# Shaping a minibinder against a LytR/AlgR regulator

The target was a LytR/AlgR family response regulator transcription factor from Coprobacillaceae, possibly a single domain of it: MLLKDIFYMERKLRTTFIVTPTHTYSTSEKLEDLLKRLGETFAMPHRSYIINLKMVQEITKDSALLVDGTSIPISRSYYKTLKDQINNLIP

The starting design was a 66-residue minibinder: MSEELEKELRKFLRENYKEGGEFTVPARYGEDLRRIARKLAKEFPVHIIVIENDDGYITLKLIPKR

Modelled complex:
């Protein structure tokens, strides 16, 4: 599994699901621990999600639209940090 | 109208695809901007993110591909 292929990760109960175009993987690792090992192109829009910013098509105040049409919620407390992180991707 | 926006966005992409940048328009252009952006994202080595701001404007971000 290559990091560049990840669309998003979702935490449901005690399981984290890692979604790619071809397969969905699962792990018991928590999102905050996974995020520490992921690069600057990954961000948390919501307490239950990590998204790959290279797979994001659009950001509104309450959702991130991914290139495959998946909509991921953005919680209010994460919105500013998410926008700041996107700005940091521009050299 | 959308033809003029496409010309401006192509110029912006041509000038900024290597280093990245941002392009901001009033929200009333949102549908046209999104449609044109999806079209142009296939023609340049960039990733495009459209950000809907709460101030009546929409910003297109160019992120260079590797």

The site combined a target strand, Gln57 to Thr60, with a nearby surface bearing target Lys83, Ile86, Asn87, Leu89 and Ile90. The binder's second strand paired with the target strand through backbone hydrogen bonds, its third strand covered the nearby surface, and its second helix presented arginines to target Gln57 and Glu58. Below, target residues are always identified as such; all others are the binder's.

Every structure and outcome here is a prediction, with no measured affinity behind it.

## The paired strand and its surroundings

Glu19→Asp in the first helix, with Ile49→Ala and Glu52→Asp in the second strand, was predicted to be severely damaging. No reliable complex emerged. Alanine may have sacrificed the packing of Ile49 against target Val56 and Ile86, but the replacements could not be judged separately.

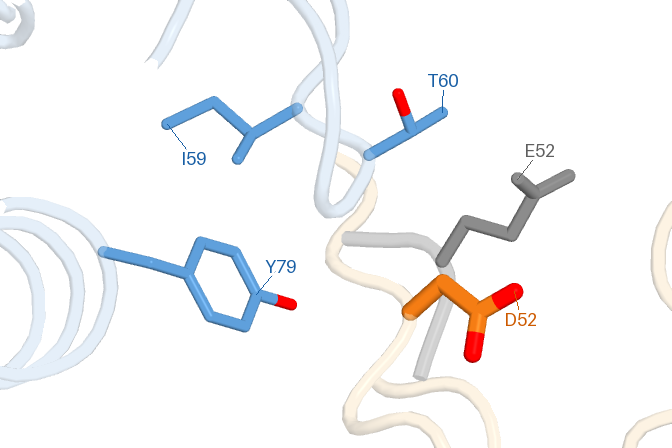
Glu52→Asp beside target Ile59, Thr60 and Tyr79, with the old side chain gray, the new one orange and target residues blue. The close-ups each come from a single predicted structure, whose polar contacts are dashed; a bond that most other predictions lack is treated as absent in the text.

His47→Phe and Ile49→Thr, with Pro64→Lys in the third strand, were expected to reduce affinity sharply. The binder's placement became uncertain. Phenylalanine cannot reproduce histidine's hydrogen bonds to the target backbone, threonine brought polarity to a hydrophobic contact, and the lost proline had rested on target Pro91. Any of these could have mattered.

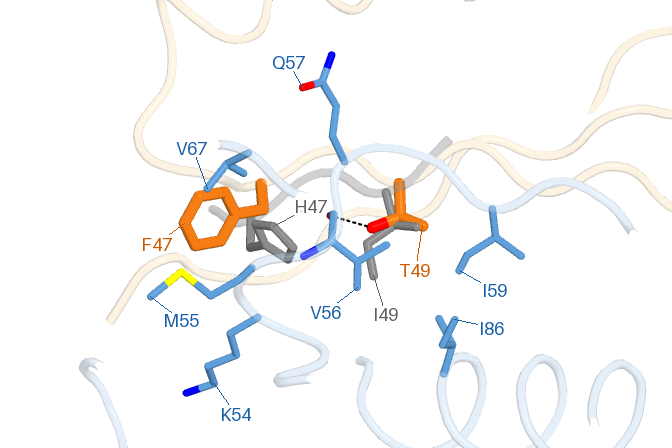
His47→Phe and Ile49→Thr near target Lys54, Val56 and Ile86.

Arg34→Ala in the second helix, with Ile48→Leu and Glu52→Gln, was predicted to be tolerated, without gain, and was not kept. The salt bridge from Arg34 to target Glu58 vanished, while Gln52 replaced a like-charge encounter with that glutamate by a hydrogen bond, perhaps compensating. Position 48 stayed peripheral.

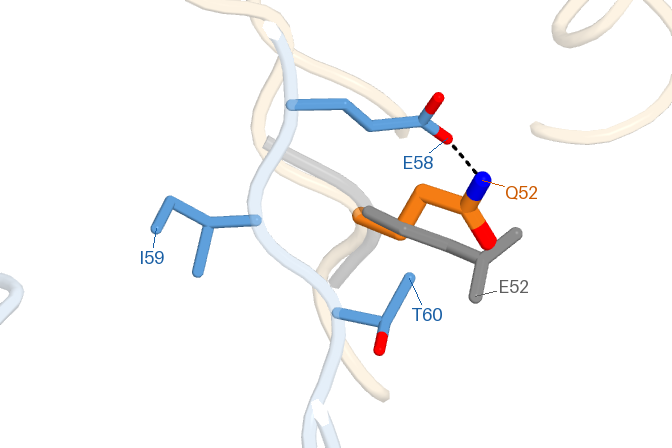
Glu52→Gln beside target Glu58, Ile59 and Thor60.

Heavy damage was predicted for Gly21→Leu in the first strand together with Ile51→Trp. No dependable binding arrangement was found. Ile51 had nestled among target Ile59, Lys83 and Ile86, where tryptophan was plausibly too bulky, although replacing glycine might also have strained the fold.

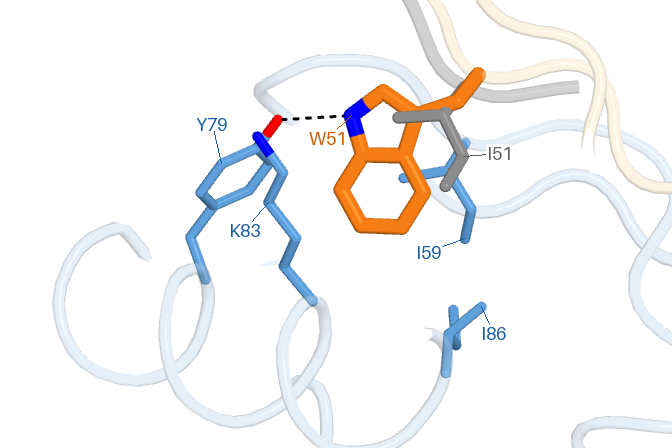
Ile51→Trp among target Ile59, Tyr79, Lys83 and Ile86.

Glu19→Lys with Ile51→Val was expected to enhance affinity, and this became the working design. The smaller valine still met target Ile59 and Lys83, though no longer target Ile86, and Arg38 gained a salt bridge to target Glu58. Position 19 only grazed the target, so a better-seated strand was a possible explanation.

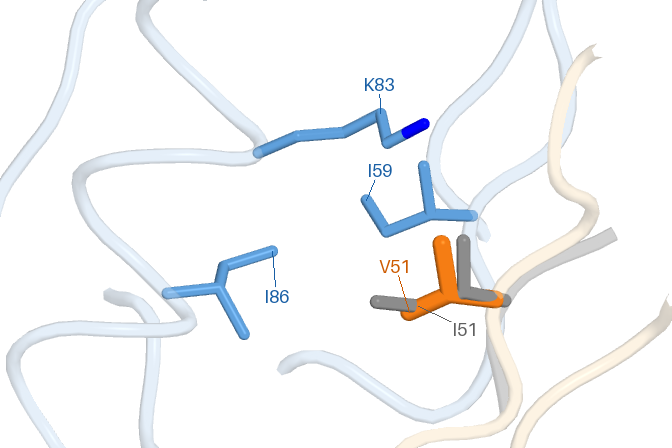
Ile51→Val among target Ile59, Lys83 and Ile86.

The next design combined Val51→Ile with Lys61→Arg in the third strand and was expected to reduce affinity. Isoleucine found no additional partners. Arginine hydrogen-bonded to the backbone of target Asn87 but gave up lysine's packing against target Ile86, and the Arg38 salt bridge disappeared. Either replacement could have been responsible.

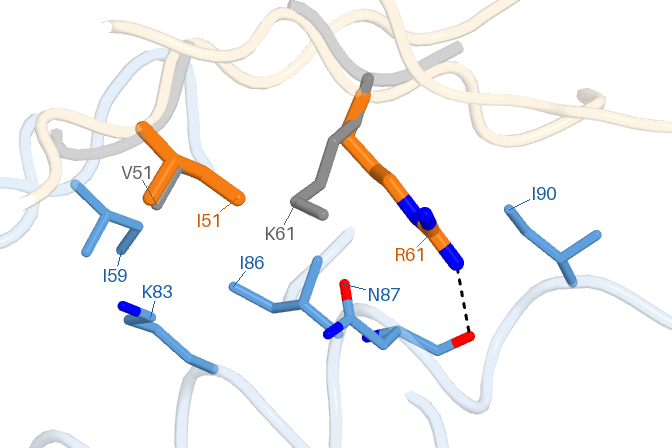
Lys61→Arg and Val51→Ile with target Ile59, Lys83, Ile86, Asn87 and Ile90.

## Around target Val56, Glu58 and Thr60

Glu22→Lys in the first strand, Arg34→Ile and Ile48→Met were together predicted to be strongly damaging. Position 22 left target Ile90, while Met48 remained marginal. Target Glu58 lost its salt bridges to Arg34 and Arg38 and again lay near Glu52, suggesting uncompensated repulsion as one cause.

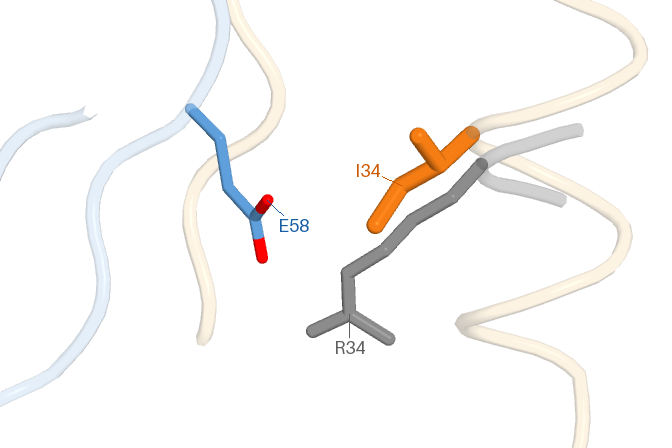
Arg34→Ile beside target Glu58.

Alone, Glu52→Ile was predicted to be neutral, and the working design stood. Isoleucine preserved the backbone pairing with target Ile59 and the packing against target Thr60, while gains and losses elsewhere apparently balanced. A position that works mainly through its backbone can often accept quite different side chains.

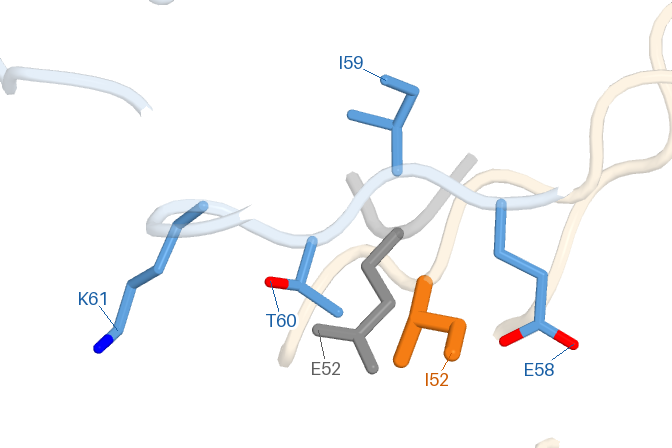
Glu52→Ile alongside target Glu58 through Lys61.

Ile49→Val was expected to reduce affinity. One carbon smaller, valine merely brushed target Val56, against which isoleucine had packed, and His47 lost its hydrogen bond to the backbone of target Leu53. This spot seemed to need isoleucine's reach, consistent with the earlier alanine and threonine designs.

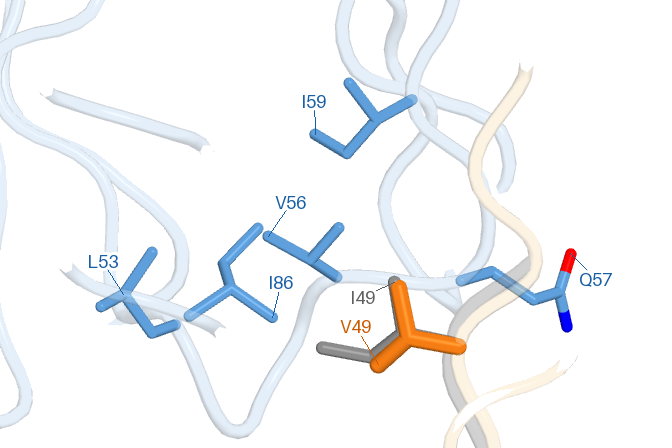
Ile49→Val near target Leu53, Val56, Gln57, Ile59 and Ile86.

Arg34→Lys with Asp54→Asn, in the loop after the second strand, left predicted affinity essentially unchanged and was not adopted. Lysine lay against target Glu58 without the salt bridge, and position 54 stayed at the fringe. Renewed packing between Ile49 and target Ile86 may have offset the loss.

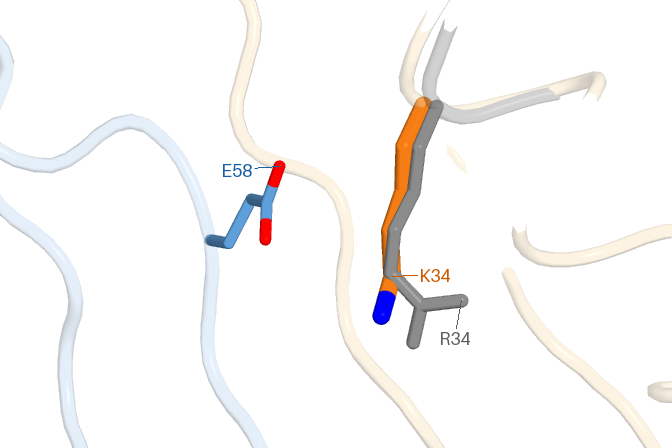
Arg34→Lys beside target Glu58.

A steep reduction in affinity was expected from Gly21→Val, Glu52→Ile and Asp54→Trp. The complex could not be modelled with confidence. Since Ile52 had been tolerated alone, suspicion fell on the added bulk at positions 21 and 54, both previously in only glancing contact with the target.

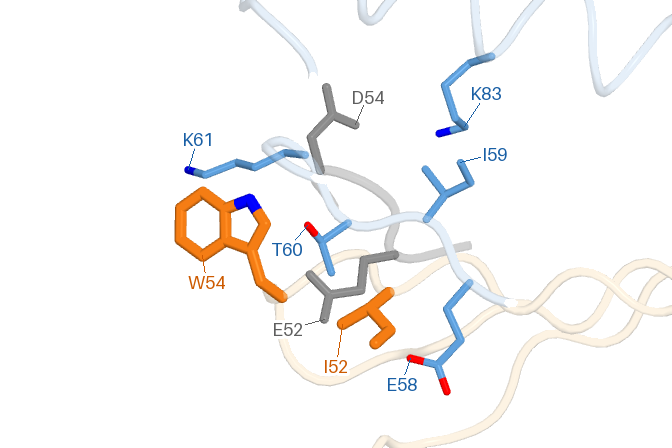
Glu52→Ile and Asp54→Trp near target Glu58 through Lys61 and target Lys83.

Ile48→Gln with the loop replacement Asn53→Tyr was predicted to be highly damaging. The strand pairing slipped by one residue: Gln48 took over the hydrogen bonds of His47, and Tyr53 assumed the place of Glu52 against target Ile59 and Thr60. The hydrogen bond from Asn53 to target Lys83 was lost, along with contacts from the second helix. The new alignment apparently could not repay those losses.

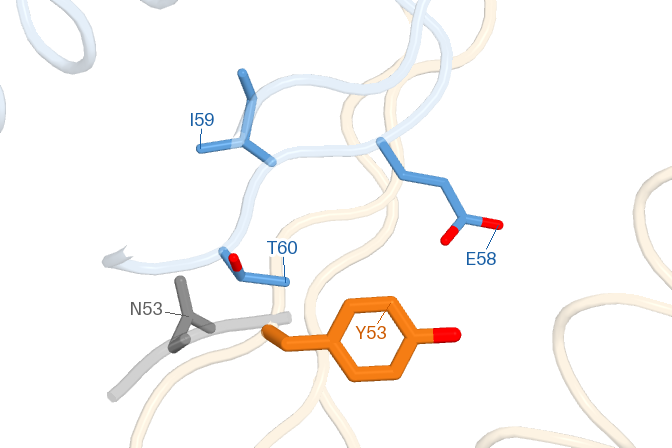
Asn53→Tyr near target Glu58, Ile59 and Thr60, with the old binder superimposed on the new pose.

## The flanks at target Ile86 and Lys54

Lys61→Val was predicted to be advantageous and entered the working design. Valine kept the packing against target Ile86 and Ile90 but gave up the hydrogen bond to target Asn87, which Glu22 now supplied. Ile49 also regained target Ile86. A compact, uncharged side chain probably suited this hydrophobic patch better.

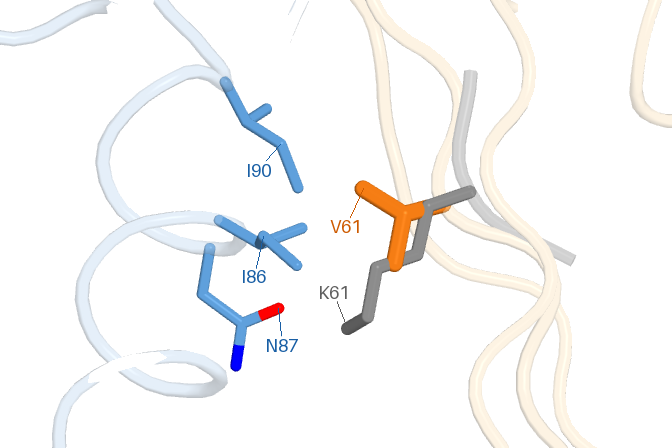
Lys61→Val against target Ile86, Asn87 and Ile90.

The reversal Lys19→Glu was predicted to make no real difference, so Lys19 stayed. Either residue only skimmed target Ile90 and Pro91. This pointed to Val51 as the likelier source of the gain when positions 19 and 51 had changed together.

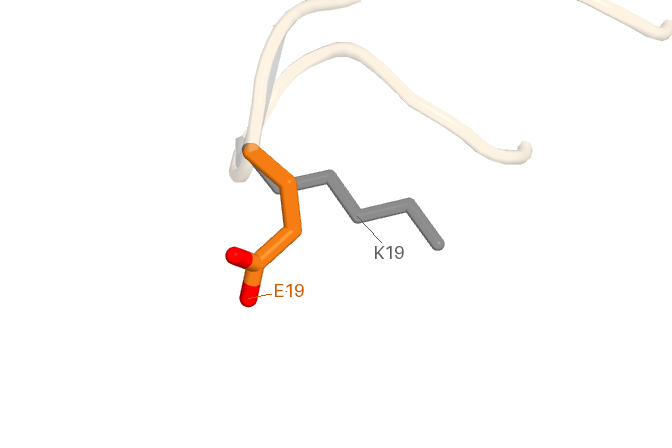
Lys19→Glu, with no target residue near enough to draw.

Glu22→Thr, His47→Tyr and the third-strand replacement Tyr57→Thr were expected to enhance affinity, and all were carried forward. Tyr47 still leaned on target Lys54 but lacked histidine's hydrogen bonds to the target backbone. Thr22 drew back from target Asn87 and Ile90, and position 57 had no lasting target contact either way. These contacts did not explain the gain.

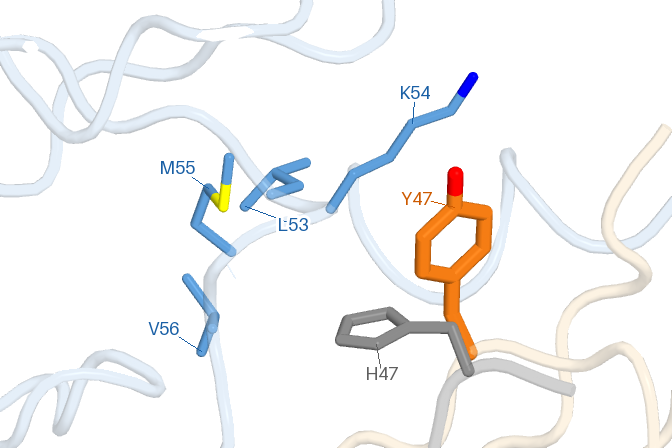
His47→Tyr beside target Leu53 through Val56.

A design with Gly21→Lys, Glu52→Asp and Leu62→Pro was predicted to be damaging. Aspartate retained glutamate's contacts, and the other positions remained on the outskirts of target Ile90, so the interface offered no clear cause. Proline, which lacks a backbone amide hydrogen, may have unsettled the third strand.

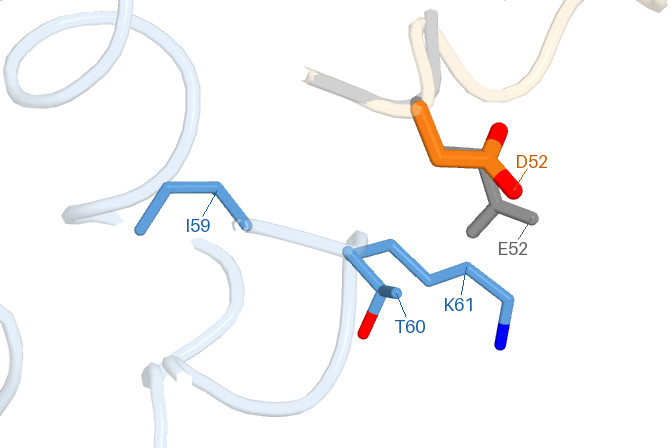
Glu52→Asp near target Ile59, Thr60 and Lys61.

Val61→Arg was expected to reduce affinity greatly. Arginine hydrogen-bonded to target Asn87 and still met target Ile86, but left target Ile90, while Ile49 lost its hold on target Val56 and Ile86. The long, charged side chain seemed to disrupt hydrophobic packing worth more than its new bond.

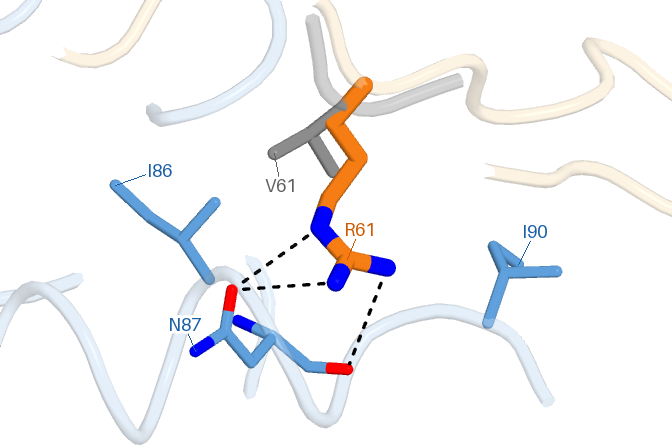
Val61→Arg against target Ile86, Asn87 and Ile90.

## The first helix and the target's C-terminus

Lys18→Arg with Lys19→Glu was predicted to be tolerated but brought no advantage. Position 18 made no persistent contact with the target, and position 19 hovered at the edge of target Ile90 and Pro91. The working design was retained.

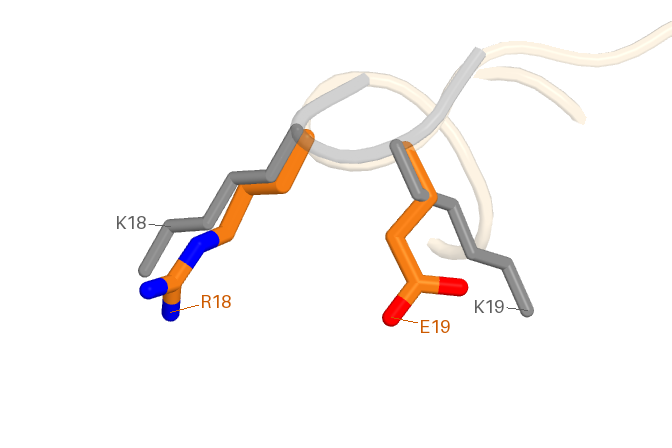
Lys19→Glu and Lys18→Arg, with no target residue within drawing distance.

On its own, Lys19→Glu again left expected affinity about level and was set aside. Its faint contacts were unchanged, and with no charged target side chain among them, reversing the charge presumably mattered little.

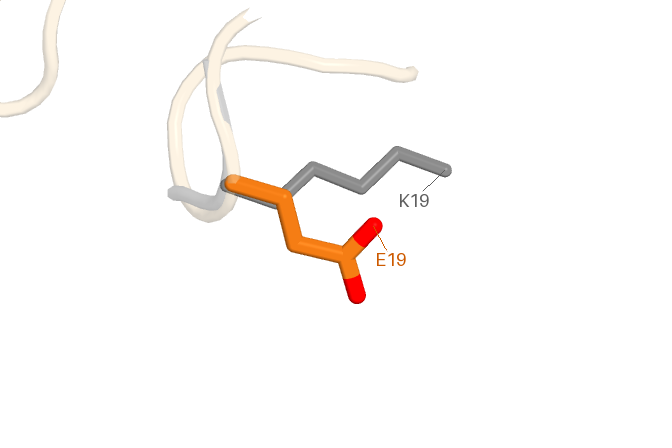
Lys19→Glu, with the target too distant to be shown.

## The whole interface

The best design carried Glu19→Lys, Glu22→Thr, His47→Tyr, Ile51→Val, Tyr57→Thr and Lys61→Val, and was predicted to be far superior to the start: MSEELEKELRKFLRENYKKGGTFTVPARYGEDLRRIARKLAKEFPVYIIVVENDDGTITLVLIPKR

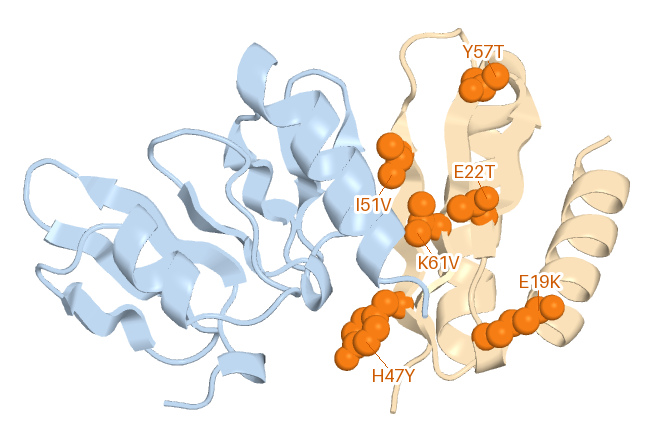
The final complex, with the target pale blue, the binder pale orange and side chains that differ from the start as orange spheres.

The predictions favored a binder whose second strand held its alignment, with the backbones of positions 50 and 52 pairing along target Gln57 to Ile59, and Asn53 reaching target Lys83. Around this they favored hydrophobic side chains of particular sizes: isoleucine at 49 for target Val56 and Ile86, valine at 61 for target Ile86 and Ile90, and probably valine at 51 for target Ile59 and Lys83. Ile63 and Pro64 extended that surface over target Leu89 and Pro91.

Arg34 and Arg38 complemented target Glu58, although Arg34 could be replaced in some combinations. Tyr47, Thr22 and Thr57 were supported only as a group, while the side chains at 19 and 52 had latitude. The predictions argued most directly against shortening Ile49 or placing a long, charged residue at 61. Less certainly, because the evidence came from combined replacements, they disfavored bulk at 21, 51 and 53, proline at 62, and an acidic side chain near target Glu58 without a positive partner.